User: The target is the competence protein ComFB from Bacillales, possibly one domain of it: MEREYTNVMEEIVVTWVQVLMSGMEYQTFCSCGKCKNDIITLSLNNLPNYYVTTEEGRKRIFGNLNTEENRKWINKRIINAIHVVGQYPKH
The binder to improve is a nanobody: EVQLVESGGGLVQAGGSLRLFCAASGFTISRSSVAWLRQAPGKRREWVALIFHFGFTFYADSVKDRFTISRDNAKNTVSLQMNSLKPEDTAIYFCARIKSTGNPLWGQGTQVTVSS
Where does it sit on the target?

Advisor: Mostly on helices. Binder residues L50, F52, F54 and F56 in CDR2 meet a greasy patch of the target that includes I12, T15, V19 and F62. Binder W47 and F58 touch target W16, and F58 also touches target R71. In CDR3, I98 lies against target T15, Q18 and V19, while the backbones of K99 and G102 hydrogen-bond to target Q18. Numbers count straight along each chain, not by an antibody scheme. The structures are models, and whether a change helps, hurts or leaves binding alone was also judged by computation, not by experiment.

User: Start with F58L. What does that mutant do?

Advisor: Computed binding holds level, so F58 stays in the working design. F58 packs against target W16 and R71, and L58 still reaches both, though binder W47 loses its contact with W16. A smaller greasy side chain probably serves about as well here.

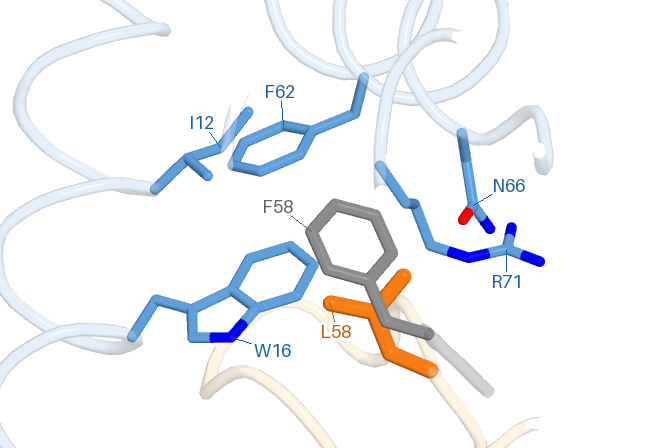
F58L beside target residues I12, W16, F62, N66 and R71, with the old side chain in gray, the new one in orange and the target in blue. In every panel, a dashed line is a polar contact in that particular model; the text follows the consensus of the predictions, so the two can differ.

User: And S100V, in CDR3?

Advisor: It ranks level with the working design, which keeps S100. The serine makes only slight contact with target V14 and Q18, whereas V100 packs against V14. That suits a greasy neighbor, but the extra contact brings no predicted gain.

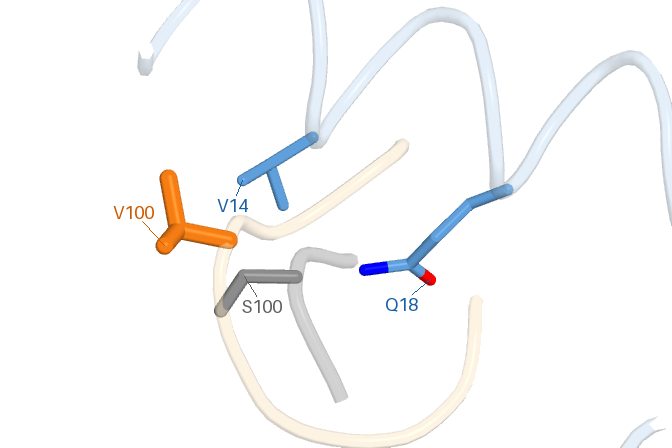
S100V beside target residues V14 and Q18.

User: Back to position 58, now with a charge: F58K?

Advisor: Computed binding goes down, and F58 is kept. The phenylalanine's contacts with target W16 and R71 can't be counted on for K58, whose placement is uncertain. A likely reason is that lysine brings a positive charge close to R71, which is positive too.

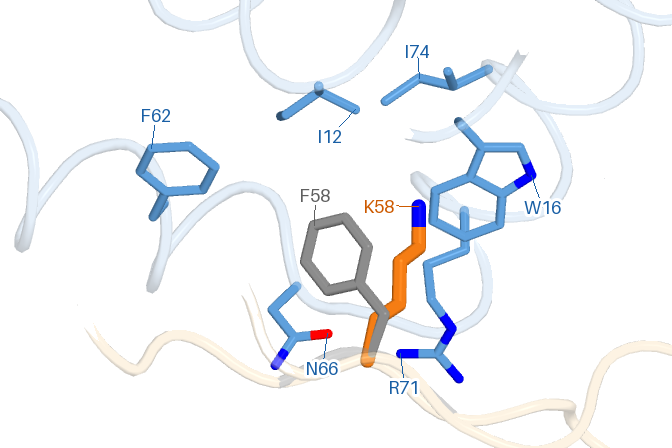
F58K, laid onto the earlier design's pose, near target residues I12, W16, F62, N66, R71 and I74.

User: What about F54V, further along CDR2 from the binder's F52?

Advisor: No real change in the ranking, so F54 remains. F54 touches target R58 and F62; the smaller V54 keeps F62 and gives up R58. The contact with F62 may be the part that matters more, since losing the other costs nothing visible.

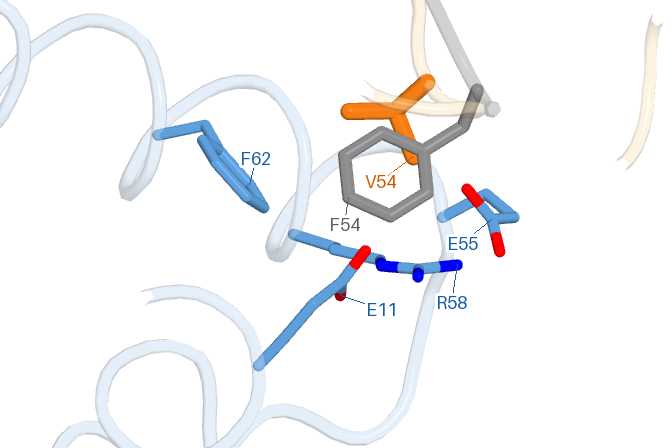
F54V beside target residues E11, E55, R58 and F62.

User: Next, two changes at once: L50A+F58Y.

Advisor: The double mutant comes out even with the working design, and neither change is carried forward. A50 keeps target V19 but loses T15. Y58 holds on to W16 and R71, adds N75, and hydrogen-bonds to the backbone of R71. Binder F52 also shifts its contacts, gaining W16 and losing F62. The losses and gains may offset each other, but the pair can't show what either change does alone.

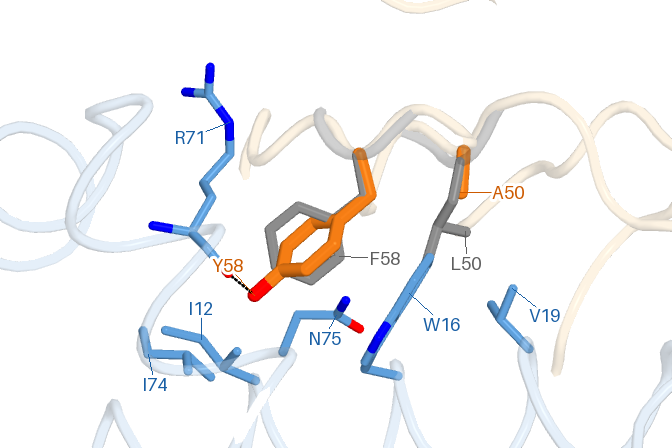
L50A+F58Y, with the old binder laid onto the new pose, near target residues I12, W16, V19, R71, I74 and N75.

User: Another pair: F52W+G102L.

Advisor: This mutant ranks higher, and both changes enter the working design. F52 packs on target I12, T15 and F62; W52 keeps all three and adds W16 and N66. At 102, the backbone hydrogen bond to target Q18 disappears, and L102 has only slight contact with that residue. Binder F56 and F58 also pick up target G63 and T67. The broader aromatic surface of W52 is a plausible source of the gain, but the two changes were not separated.

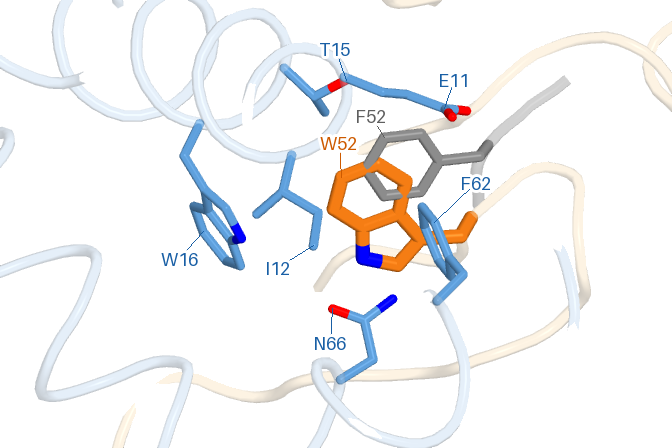
F52W beside target residues E11, I12, T15, W16, F62 and N66.

User: On that new background, K99T?

Advisor: Computed binding goes up again, and T99 joins the working design. The direct contact doesn't explain it: the backbone at 99 hydrogen-bonds to target Q18 with either residue. Elsewhere, binder L102 now packs against target K36 and I40, while I98 loses V19. The better-placed L102 may contribute.

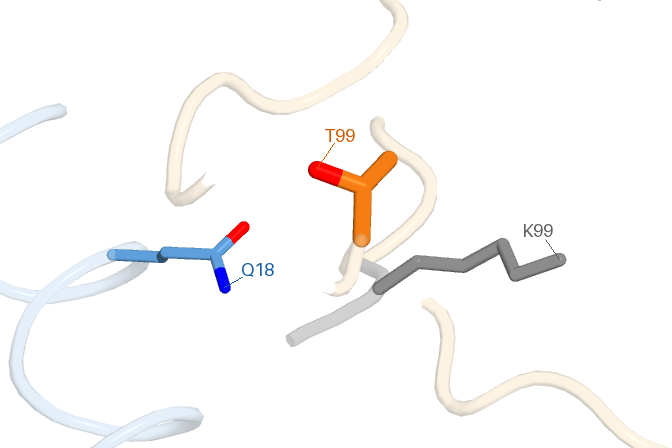
K99T beside target residue Q18.

User: Does position 58 tolerate F58P now?

Advisor: The mutant ranks about equal, and F58 is retained. In the current model F58 touches target W16, N66 and R71; P58 keeps W16 and R71 but not N66. Binder L37 and F54 also lose contacts, with target S22 and K59. These losses leave no clear mark on the prediction.

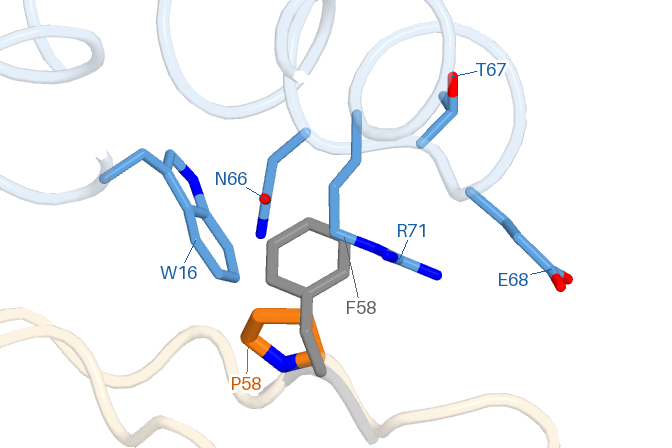
F58P beside target residues W16, N66, T67, E68 and R71.

User: If L50 faces a greasy patch, what does a larger ring do there, as in L50F?

Advisor: Computed binding goes down sharply, and L50 stays. On contacts alone this is surprising: F50 keeps target T15 and W16 and adds V19. But the binder's N103 loses its hydrogen bond to target K36. The bulkier ring may fit poorly at this spot, though the contacts don't settle it.

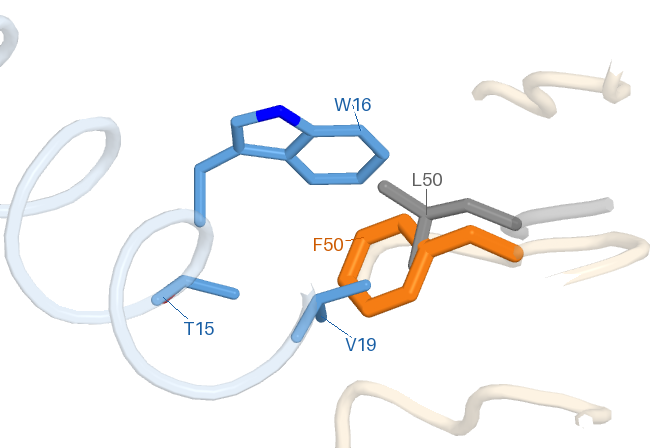
L50F beside target residues T15, W16 and V19.

User: F54I, then, in the same loop?

Advisor: It makes no clear difference, so F54 is kept. F54 now packs against target R58, K59 and F62, and I54 retains only F62. As with V54, a smaller greasy side chain that still meets F62 seems to be enough.

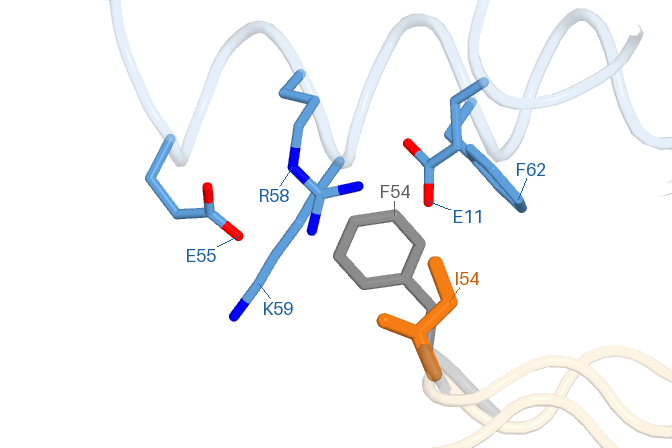
F54I beside target residues E11, E55, R58, K59 and F62.

User: In CDR3, how does P104H fare?

Advisor: It ranks far lower, and P104 remains. H104 still packs on target Q18, as the proline does, so that contact isn't the explanation. What goes missing is nearby: the binder's N103 loses its hydrogen bond to target K36, and W106 no longer touches S22. Proline is unusually rigid, so replacing it may unsettle this end of the loop.

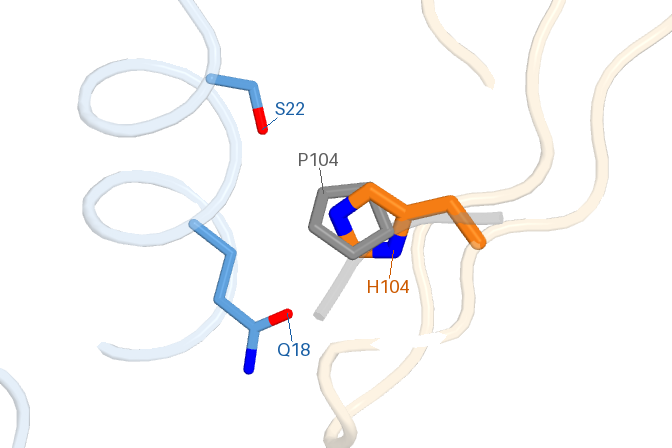
P104H beside target residues Q18 and S22.

User: F58K again, now on the improved background?

Advisor: Computed binding drops steeply, and F58 stays once more. F58 packs against target W16, N66 and R71, while K58 again has no reliable placement. The same inference holds: a positive side chain is a poor match for a spot beside R71.

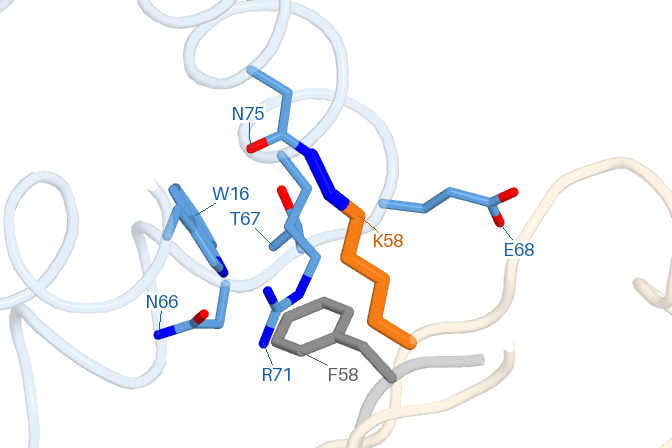
F58K beside target residues W16, N66, T67, E68, R71 and N75.

User: And a polar residue without a charge, F58N?

Advisor: This one ranks higher, and N58 replaces F58 in the working design. N58 still packs on target W16 and R71, and it swaps F58's packing against N66 for a hydrogen bond to it. Binder F54 loses its contact with target K59. The likely benefit is a small polar group pairing with polar N66, without lysine's charge.

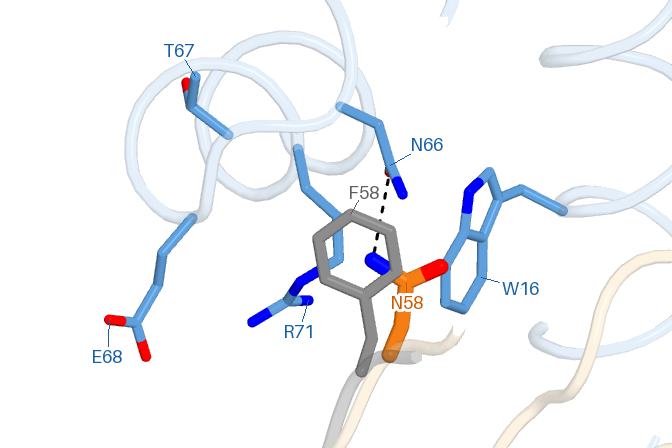
F58N beside target residues W16, N66, T67, E68 and R71.

User: Now a pair that revisits two changed positions: W52R+T99N.

Advisor: Computed binding falls a long way, so W52 and T99 both stay. W52 covers target E11, I12, T15, W16 and F62; R52 keeps only T15 and F62. N99 preserves the backbone hydrogen bond to Q18, but the binder's N103 loses its bond to K36. Trading a broad aromatic for a charged chain on a greasy patch is a probable cause, though the share due to N99 is unknown.

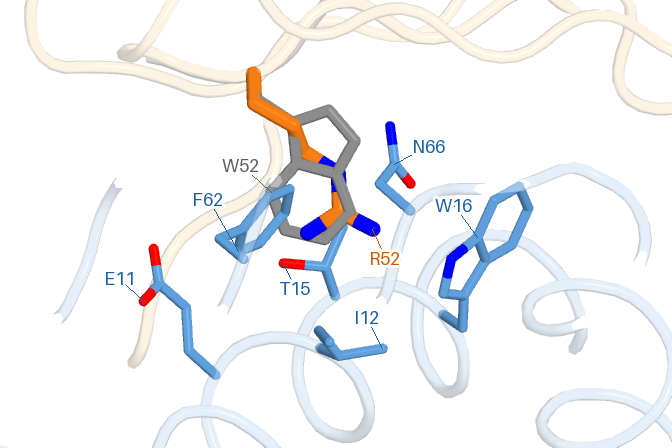
W52R beside target residues E11, I12, T15, W16, F62 and N66.

User: S100R?

Advisor: Nothing much moves in the ranking, and S100 is kept. In this model neither S100 nor R100 has a lasting contact with the target, which fits the flat result.

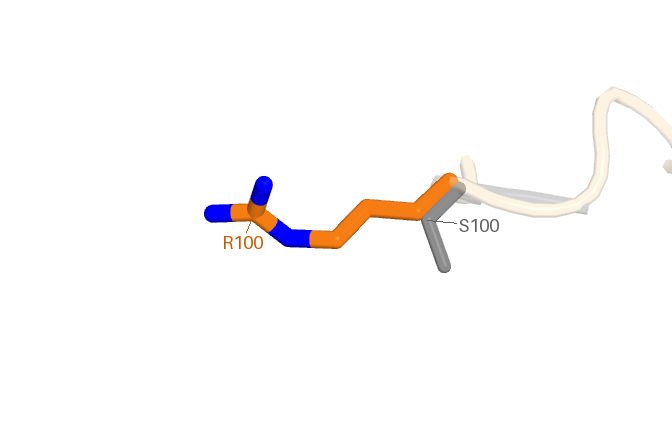
S100R, where no target residue is close enough to be drawn.

User: What does H53Y do, between W52 and F54?

Advisor: Computed binding goes down by a wide margin, and H53 stays. H53 hydrogen-bonds to target E11, whereas Y53 can't be placed with confidence. Losing that polar link to an acidic residue probably contributes.

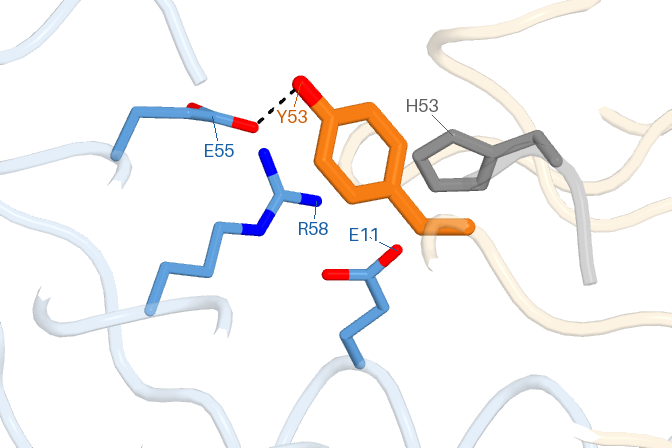
H53Y beside target residues E11, E55 and R58.

User: And P104I, with a greasy residue in place of the proline?

Advisor: It ranks far lower, and P104 is kept. The proline packs on target Q18, but the position of I104 is unclear. Like histidine, isoleucine lacks proline's rigidity, which may be what this place needs.

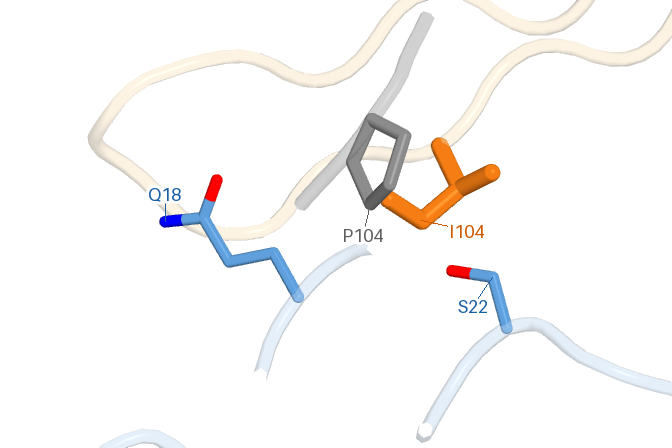
P104I beside target residues Q18 and S22.

User: Which design stands at the end, and how does it compare with the start?

Advisor: The best is the starting nanobody with F52W+G102L+K99T+F58N, and its computed binding ranks far higher than the start's.
Final design: EVQLVESGGGLVQAGGSLRLFCAASGFTISRSSVAWLRQAPGKRREWVALIWHFGFTNYADSVKDRFTISRDNAKNTVSLQMNSLKPEDTAIYFCARITSTLNPLWGQGTQVTVSS

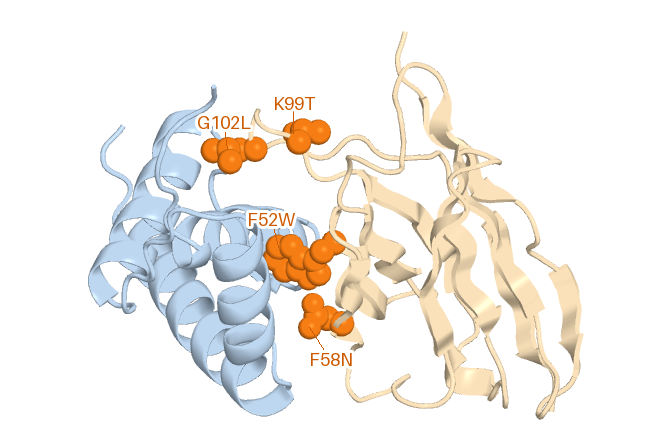
The whole final complex, with the target in pale blue, the binder in pale orange and the changed side chains as orange spheres.

User: So what does this target want from a binder?

Advisor: The predictions favor a greasy CDR2 center with well-placed polar contacts around it.

At 52, they favor a broad aromatic over target I12, T15, W16 and F62. Tryptophan arrived together with G102L, and arginine failed together with T99N, so the evidence is suggestive, not clean. At 54, phenylalanine, valine and isoleucine rank alike, so a greasy side chain that reaches F62 seems sufficient. At 50, leucine is the safe choice: phenylalanine is predicted to hurt badly, and alanine was tried only alongside F58Y.

Position 58 accepts several shapes, but asparagine, which hydrogen-bonds to target N66, does best. Lysine is the one to avoid, as it fails on both backgrounds beside R71. At 53, histidine bonded to E11 is favored over tyrosine.

In CDR3, keep P104, since both replacements rank far lower. Threonine at 99 is favored over lysine, for reasons the contacts leave open. L102 packs on K36 and I40 in the final model, but its own effect was never isolated. Position 100 matters little: valine and arginine both leave the ranking flat.

Around these, the final model shows binder R45 hydrogen-bonding to the backbone of target S22, N103 to K36, and salt bridges from D61 to K72 and from K64 to E68. None of those four binder residues was varied, so keeping them is a sensible default, not a tested lesson.